# Nanobody variants against a UspA domain-containing protein

Target, a UspA domain-containing protein: MMFSKMLTRILVPYDGSKYSVKALTKAMELSHNLDSEIFLFTVVYVDYISPPGMLGFTRTKSEKEVIKKWTESVKADAEKMLKLAVKRCEEKGISASYNITQGNIANEILSFAKRKRISLIVIGSHGLHGIGKLKTLGSVSRRVSEQAKCPVLLVR

Starting nanobody (numbered sequentially, not by an antibody scheme): QVQLVETGGGLVQPGGSLRLSCTASGFTGKNYAMYWVRQAPGKGLEWLSEIRASDGSTSYADSVKGRFTISRDNAKNTLYLQMNSLQPDDTAVYFCAKLYLGIGGGITLRLYWGQGTQVTVSS

In silico complex, binder last:
């Protein structure tokens, strides 16, 4: 038995969708056989669309402050979600941690995987409110599976 | 398809009142907040009022506090702005906006806008 004591580092991108919950469940199942640590990872992406008819105006300080305030509220909700997911792992004897970043979703996942020397990415085929019936991958899961430098397990 | 439609704008005399409505349809993600925002001619956006989905709490810009009231009717999927004591400086296009979660393998925070309704306060 070679390297049975090495800690396998599993990244689970997690947005609270049924697909990300399934991905976490699969990662927890694999942990019985991998002697692993689970890294739960949530990216907040801000998609601001300018109002109709707005010509050439930049956002005011007050507009930027409102968006910042709501971004922080979403991050706080994400943290509550992630703490519950970590608790689920710990209740089954699985080491877990969480991180929240802001930015392009696929880029942040790939960057984190490199920085943390992730051994395996376990990712849902679609994100929050995704349409699983189309038999295509969501854009994030497709890009992660194509560009990751470690194995990627897509969970349907 | 997601849609926000503002109605109730028009011409009103100084000191008058108007009630704006904003009807939402097609949204399937978690709602965080809705807003009223205005743009006067030649000016940037001014954020007027917020109502939070979580607890129904409201807030107002100092410029409209005491004169404007935000409210919602969840059964009708409609947001309201009651505007009292209107003055010429209130002349603007008024927008409804909705902050909600989208999809994408992470959490996409999206701010969506209606097309706006014109309010003109003039003698």

All structures and effects on binding are computational, drawn from a prediction model's assessment of the interface rather than from measurement.

## Round 1: T108N+L109K

Following T108N+L109K in CDR3, the complex shows essentially unchanged predicted binding. Asn108 only grazes target Tyr45, against which threonine rested. Lys109 keeps the backbone hydrogen bonds to target Tyr45 and Asp47 and the contact with Val74, which may explain the tolerance.

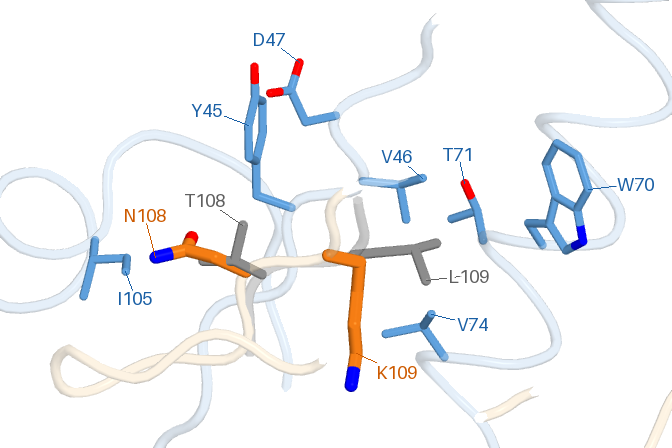
T108N+L109K near target Tyr45, Asp47 and Val74, with old side chains gray, new ones orange and target residues blue. Dashes in these pictures mark polar contacts in a single prediction; a bond that most other predictions lack is treated as absent in the text.

## Round 2: Y32I+L99D

The Y32I+L99D variant's modelled binding parallels that of the starting design. In CDR1, Ile32 loses tyrosine's hydrogen bond to target Asp77 but still touches that residue and Val74. In CDR3, Asp99 stays against target Trp70.

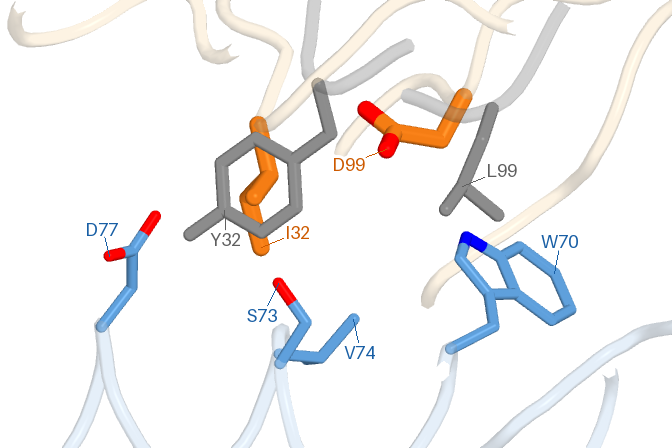
Y32I+L99D beside target Trp70, Val74 and Asp77.

## Round 3: E50F

With E50F, the nanobody is predicted to bind much like the starting design. The CDR2 glutamate only skims target Lys69 and Trp70; phenylalanine settles against Trp70, but the aromatic contact brings no evident advantage.

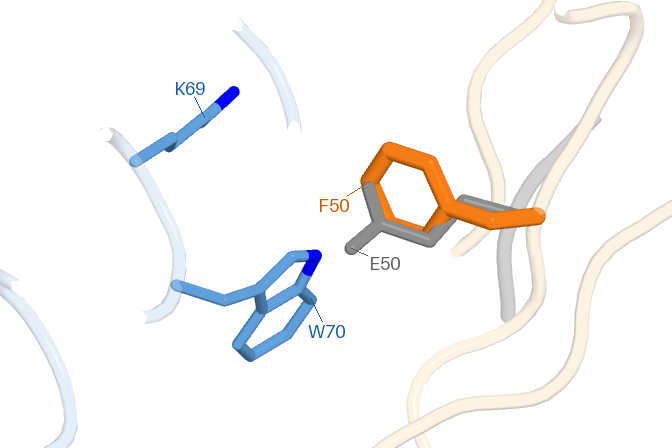
E50F with target Lys69 and Trp70.

## Round 4: G106H

The computed binding call for G106H is a loss. Gly106 of CDR3 lies close to target Asp15, Val43 and Ile105. With histidine, the pose shifts and binder Ile107 loses its backbone hydrogen bond to target Val43, suggesting too little room for a side chain.

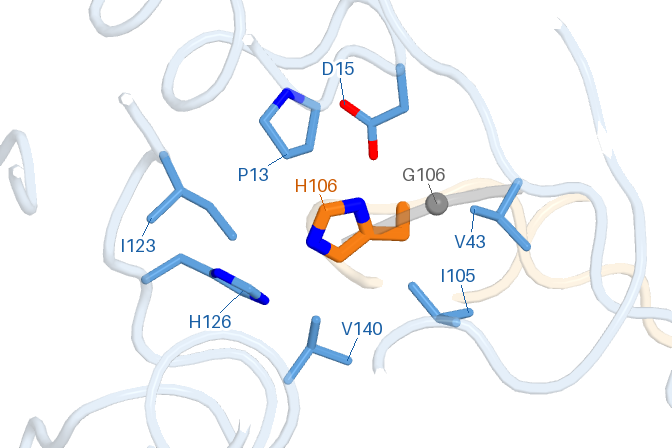
G106H among target Asp15, Val43, Ile105 and His126.

## Round 5: A33I

Taken on its own, A33I appears to disfavor binding in the model. Neither residue at this CDR1 position contacts the target steadily, so the effect is probably indirect: binder Tyr32 parts from target Val74, and binder Ile107 from target Asp15.

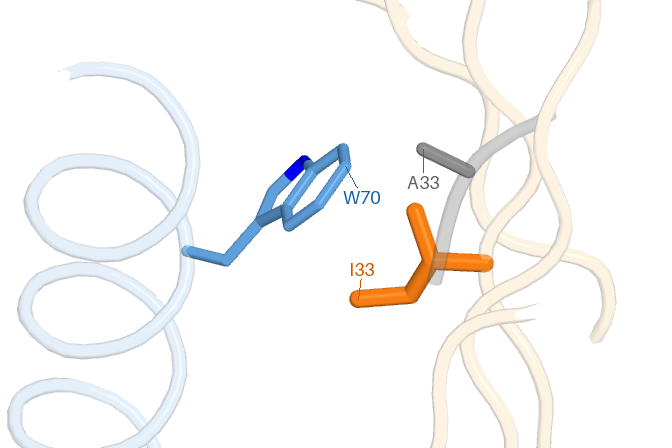
A33I with target Trp70.

## Round 6: G29L+Y32F

Relative to the starting design, G29L+Y32F is expected to be neutral for binding. Neither new CDR1 residue engages the target consistently, so tyrosine's contacts with target Val74 and Asp77 disappear. A new backbone hydrogen bond between binder Ile103 and target Leu128 may compensate.

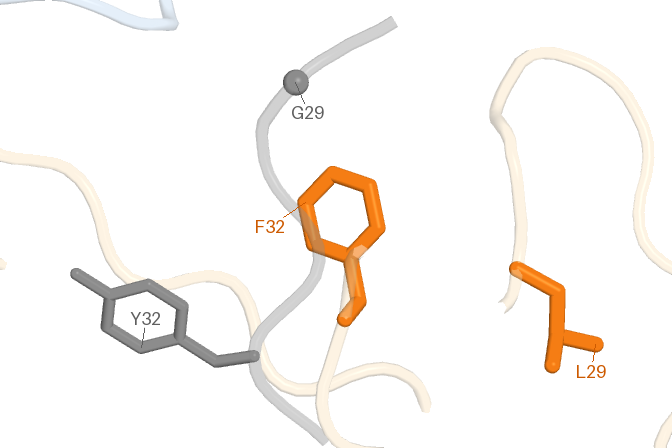
G29L+Y32F, with the old binder laid onto the new pose and no target residue close enough to draw.

## Round 7: G106K

Following G106K, the complex shows impaired predicted binding. The model cannot place this variant reliably, so its contacts offer no explanation. As with histidine, a large side chain may not fit where glycine sits.

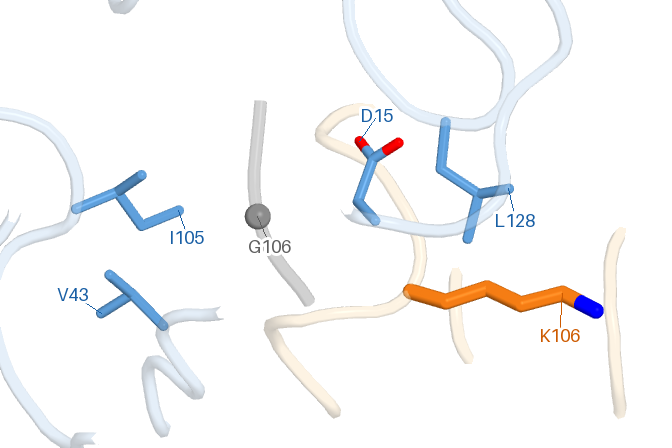
G106K laid onto the earlier pose, near target Asp15, Val43 and Ile105.

## Round 8: G104H+R110T

The G104H+R110T variant's computed binding roughly matches that of the starting design. Thr110 gives up arginine's salt bridge to target Asp47. Elsewhere in CDR3, possibly offsetting this, the Ile103 and Gly106 backbones gain hydrogen bonds to target Leu128 and Asp15, respectively.

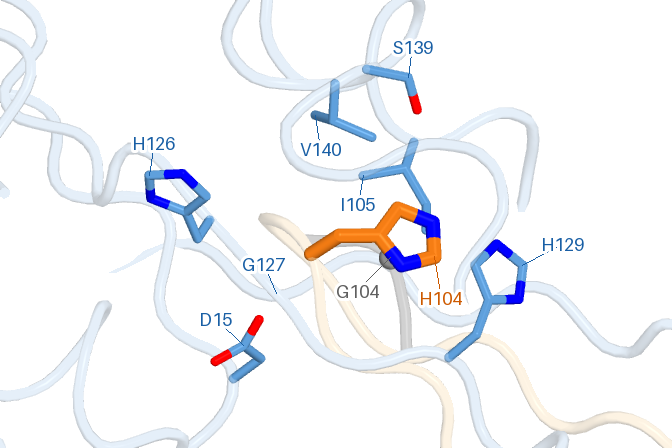
G104H near target Asp15, Ile105, Gly127 and Val140.

## Round 9: L101Q

With L101Q, the nanobody is expected to bind about as tightly as before. Leu101 of CDR3 merely brushes target Val74 and Leu128, and glutamine brushes only Leu128, consistent with a peripheral position.

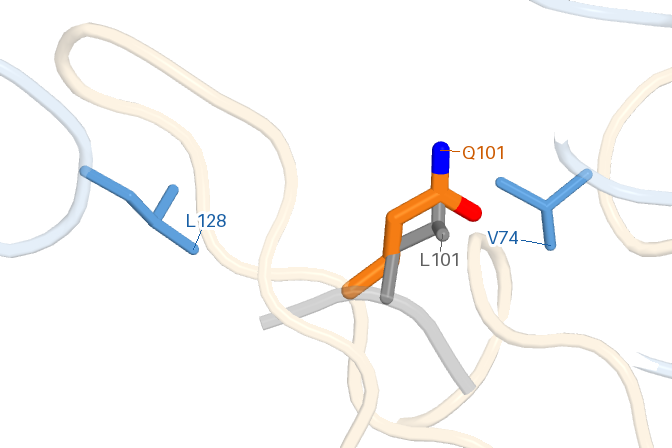
L101Q with target Val74 and Leu128.

## Round 10: Y35R+L99N

The predicted binding call for Y35R+L99N is no appreciable change. Arg35 of CDR1 still lies against target Trp70 but lacks tyrosine's hydrogen bond, and Asn99 leaves that ring. New polar links, including a salt bridge from binder Asp55 to target Lys80, may balance these losses.

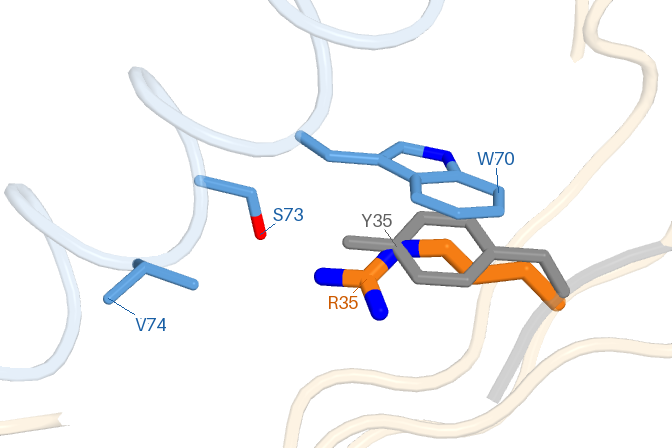
Y35R near target Trp70, Ser73 and Val74, with the old binder laid onto the new pose.

## Round 11: R52E+I103L

Taken as a pair, R52E+I103L appears to favor predicted binding and becomes the best design so far. Arg52 of CDR2 has no stable partner, whereas Glu52 forms a salt bridge with target Lys69 and touches Trp70; binder Glu50 also pairs with that lysine. Residue 103 trades packing against target Leu128 for Asp15 and Ser17. The charge reversal plausibly suits the lysine, but neither change is tested alone.

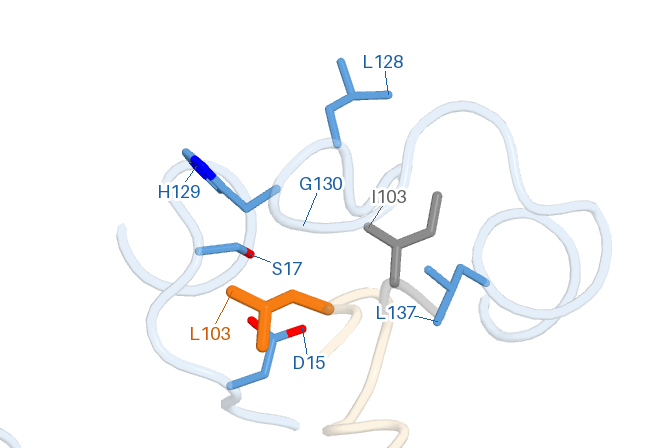
I103L among target Asp15, Ser17 and Leu128.

## Round 12: L109I

Relative to the best design so far, L109I is predicted to benefit binding, and it is carried forward. Both residues pair their backbones with target Tyr45 and Asp47. Leucine here rests on target Trp70, while isoleucine also reaches Val44, Val46, Thr71 and Val74. Its β-branched shape, well suited to strands, probably fits this largely hydrophobic space between strand and helix better.

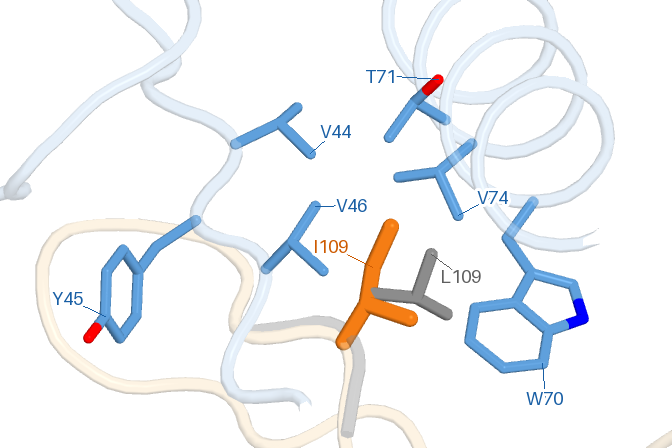
L109I among target Val44, Val46, Trp70, Thr71 and Val74.

## Round 13: I109Y

Following I109Y, the complex shows severely impaired modelled binding. Tyrosine keeps the backbone pairing, but of isoleucine's packing partners only target Val74 remains. The pose shifts, bringing binder Glu52 near the like-charged target Asp77. The rigid ring is probably too bulky for a site that earlier accepted flexible lysine.

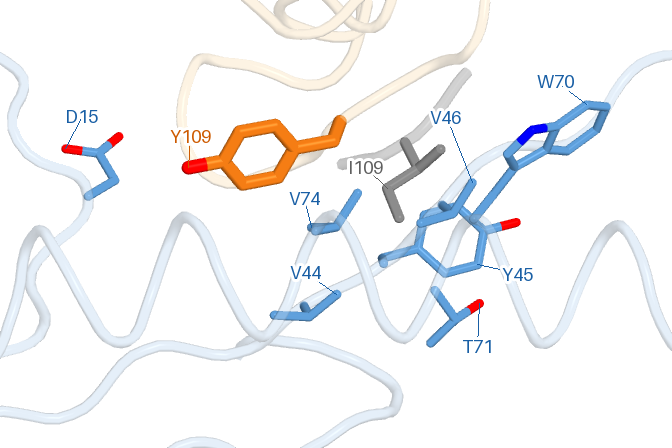
I109Y near target Val44, Val46, Trp70 and Val74.

## Round 14: L103Y+G106V

In predicted binding, L103Y+G106V falls far short of the best design so far. Tyr103 keeps target Asp15 but loses Ser17, while Val106 retains its backbone hydrogen bond to target Asp15 and adds contact with Val43 and Ile105. These contacts hardly explain so large a drop. Earlier rounds cast suspicion on replacing Gly106, though Tyr103 may contribute.

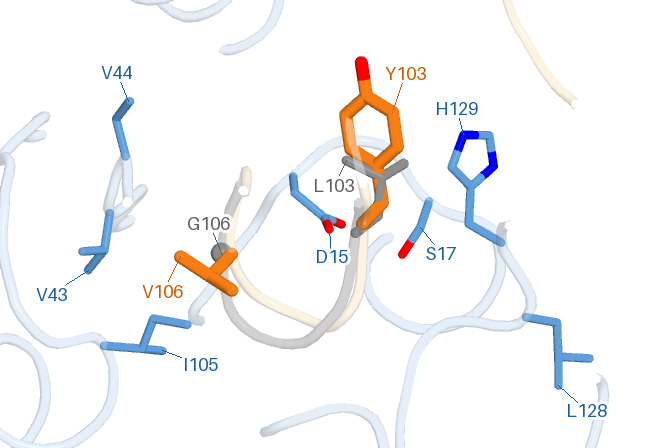
L103Y+G106V with target Asp15, Ser17, Val43 and Ile105.

## Round 15: Y35F

With Y35F, the nanobody is computed to bind much like the best design so far. Phe35 stays against target Val66 but loses both the hydrogen bond and the packing with Trp70. Binder Tyr32 picks up target Trp70, Val74 and Asp77, perhaps making up the difference.

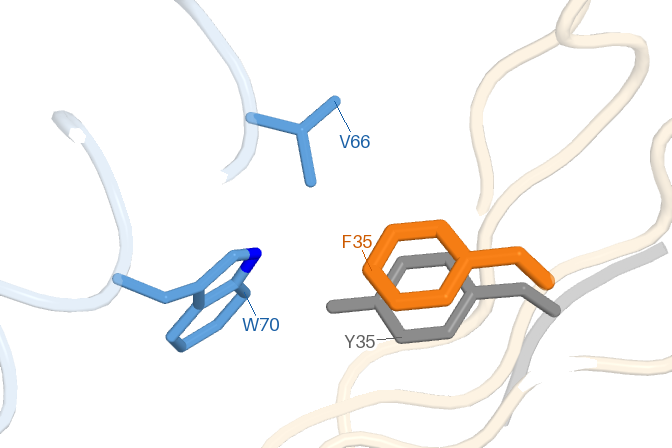
Y35F beside target Val66 and Trp70.

## Round 16: G106P

The computed binding call for G106P is a large loss. Proline touches target Ile105 but has no amide hydrogen, and glycine's backbone hydrogen bond to target Asp15 disappears. The pose shifts and binder Leu103 leaves target Asp15 and Ser17, suggesting that the loop needs glycine's small size and flexibility.

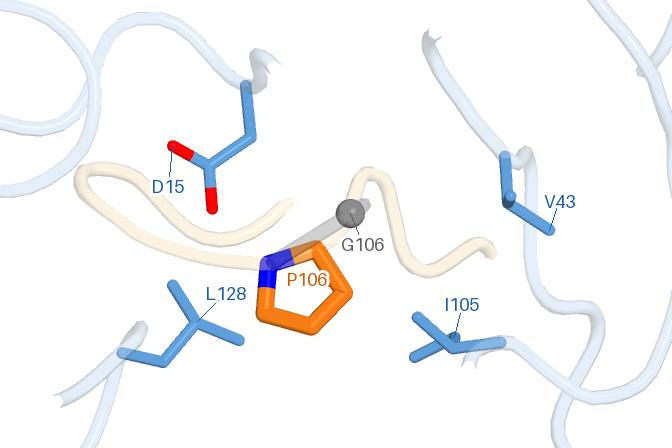
G106P near target Asp15, Val43 and Ile105.

## Round 17: Y32R+L111I

Taken together, Y32R+L111I appears to favor binding in the model, and both changes are kept. Residue 32 has no steady target contact before or after, and Ile111 of CDR3 meets target Tyr48 and Trp70 as leucine does. Local contacts thus leave the gain unexplained, although the backbones of framework Leu45 and Trp47 gain hydrogen bonds to target Thr60 and Ser62, respectively.

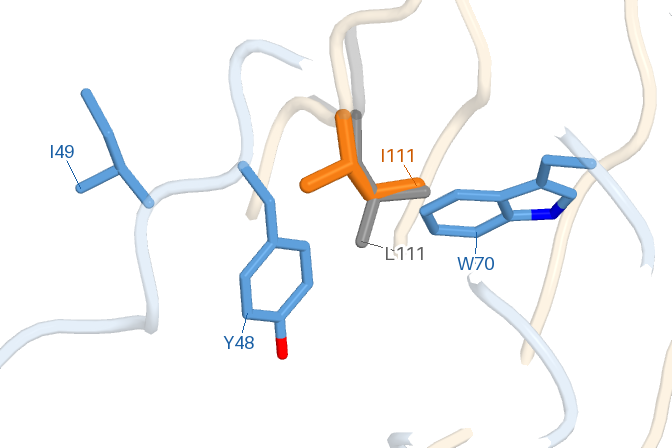
L111I with target Tyr48, Ile49 and Trp70.

## Round 18: K30I

Relative to the best design so far, K30I is expected to benefit binding, and it is retained. Neither residue at this CDR1 position holds a target contact, so the effect is probably indirect. Binder Arg32 gains a hydrogen bond to target Ser73, and framework Phe95 and Trp113 reach target Pro52, while the previous round's new hydrogen bonds are lost.

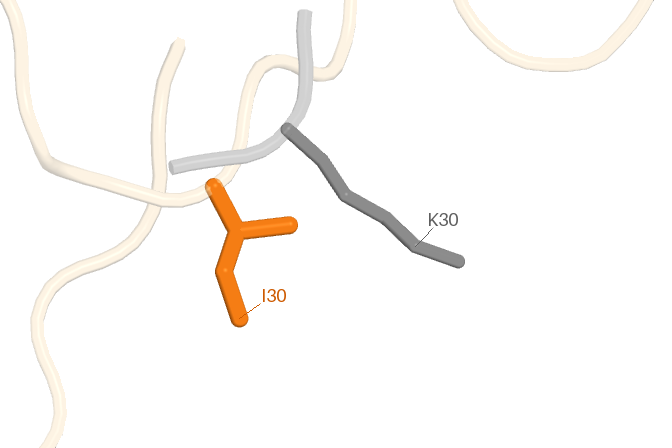
K30I, with the old binder laid onto the new pose and no target residue near enough to show.

## Best design

The overall best design carries K30I+Y32R+R52E+I103L+L109I+L111I and is predicted, with a confidently modelled interface, to bind far better than the start.

Final sequence: QVQLVETGGGLVQPGGSLRLSCTASGFTGINRAMYWVRQAPGKGLEWLSEIEASDGSTSYADSVKGRFTISRDNAKNTLYLQMNSLQPDDTAVYFCAKLYLGLGGGITIRIYWGQGTQVTVSS

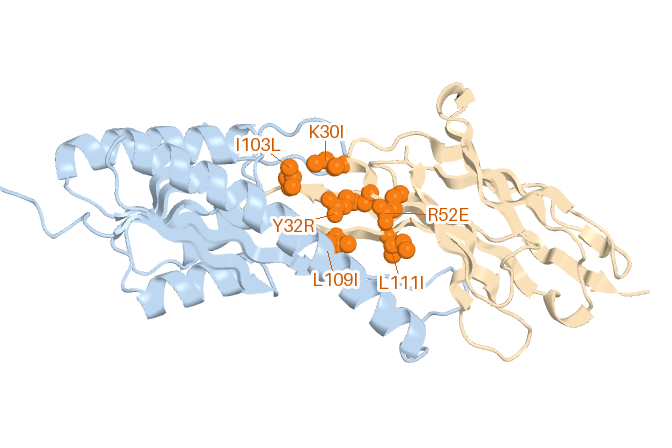
The whole final complex, with the target pale blue, the binder pale orange and side chains that differ from the start as orange spheres.

## What the predictions favor

The predictions favor a CDR3 that pairs with the target's strand, with the Ile107 and Ile109 backbones bonded along target Val43, Tyr45 and Asp47. Isoleucine is the best side chain tried at 109, and it joins binder Tyr35, Trp47, Leu99 and Ile111 around target Trp70. Hydrophobic framework residues Leu45, Phe95 and Trp113, never varied here, cover the area around target Pro51.

Complementary charges accompany this core: binder Glu50 with target Lys69, binder Arg32 with target Asp77, and binder Arg110 with target Asp47. None is shown to be essential, and binder positions 35, 99 and 101 also tolerate the changes tried.

The predictions disfavor an aromatic ring at binder position 109, isoleucine in place of Ala33, and every variant replacing Gly106. That position is best left as glycine, with its backbone free to hydrogen-bond to target Asp15.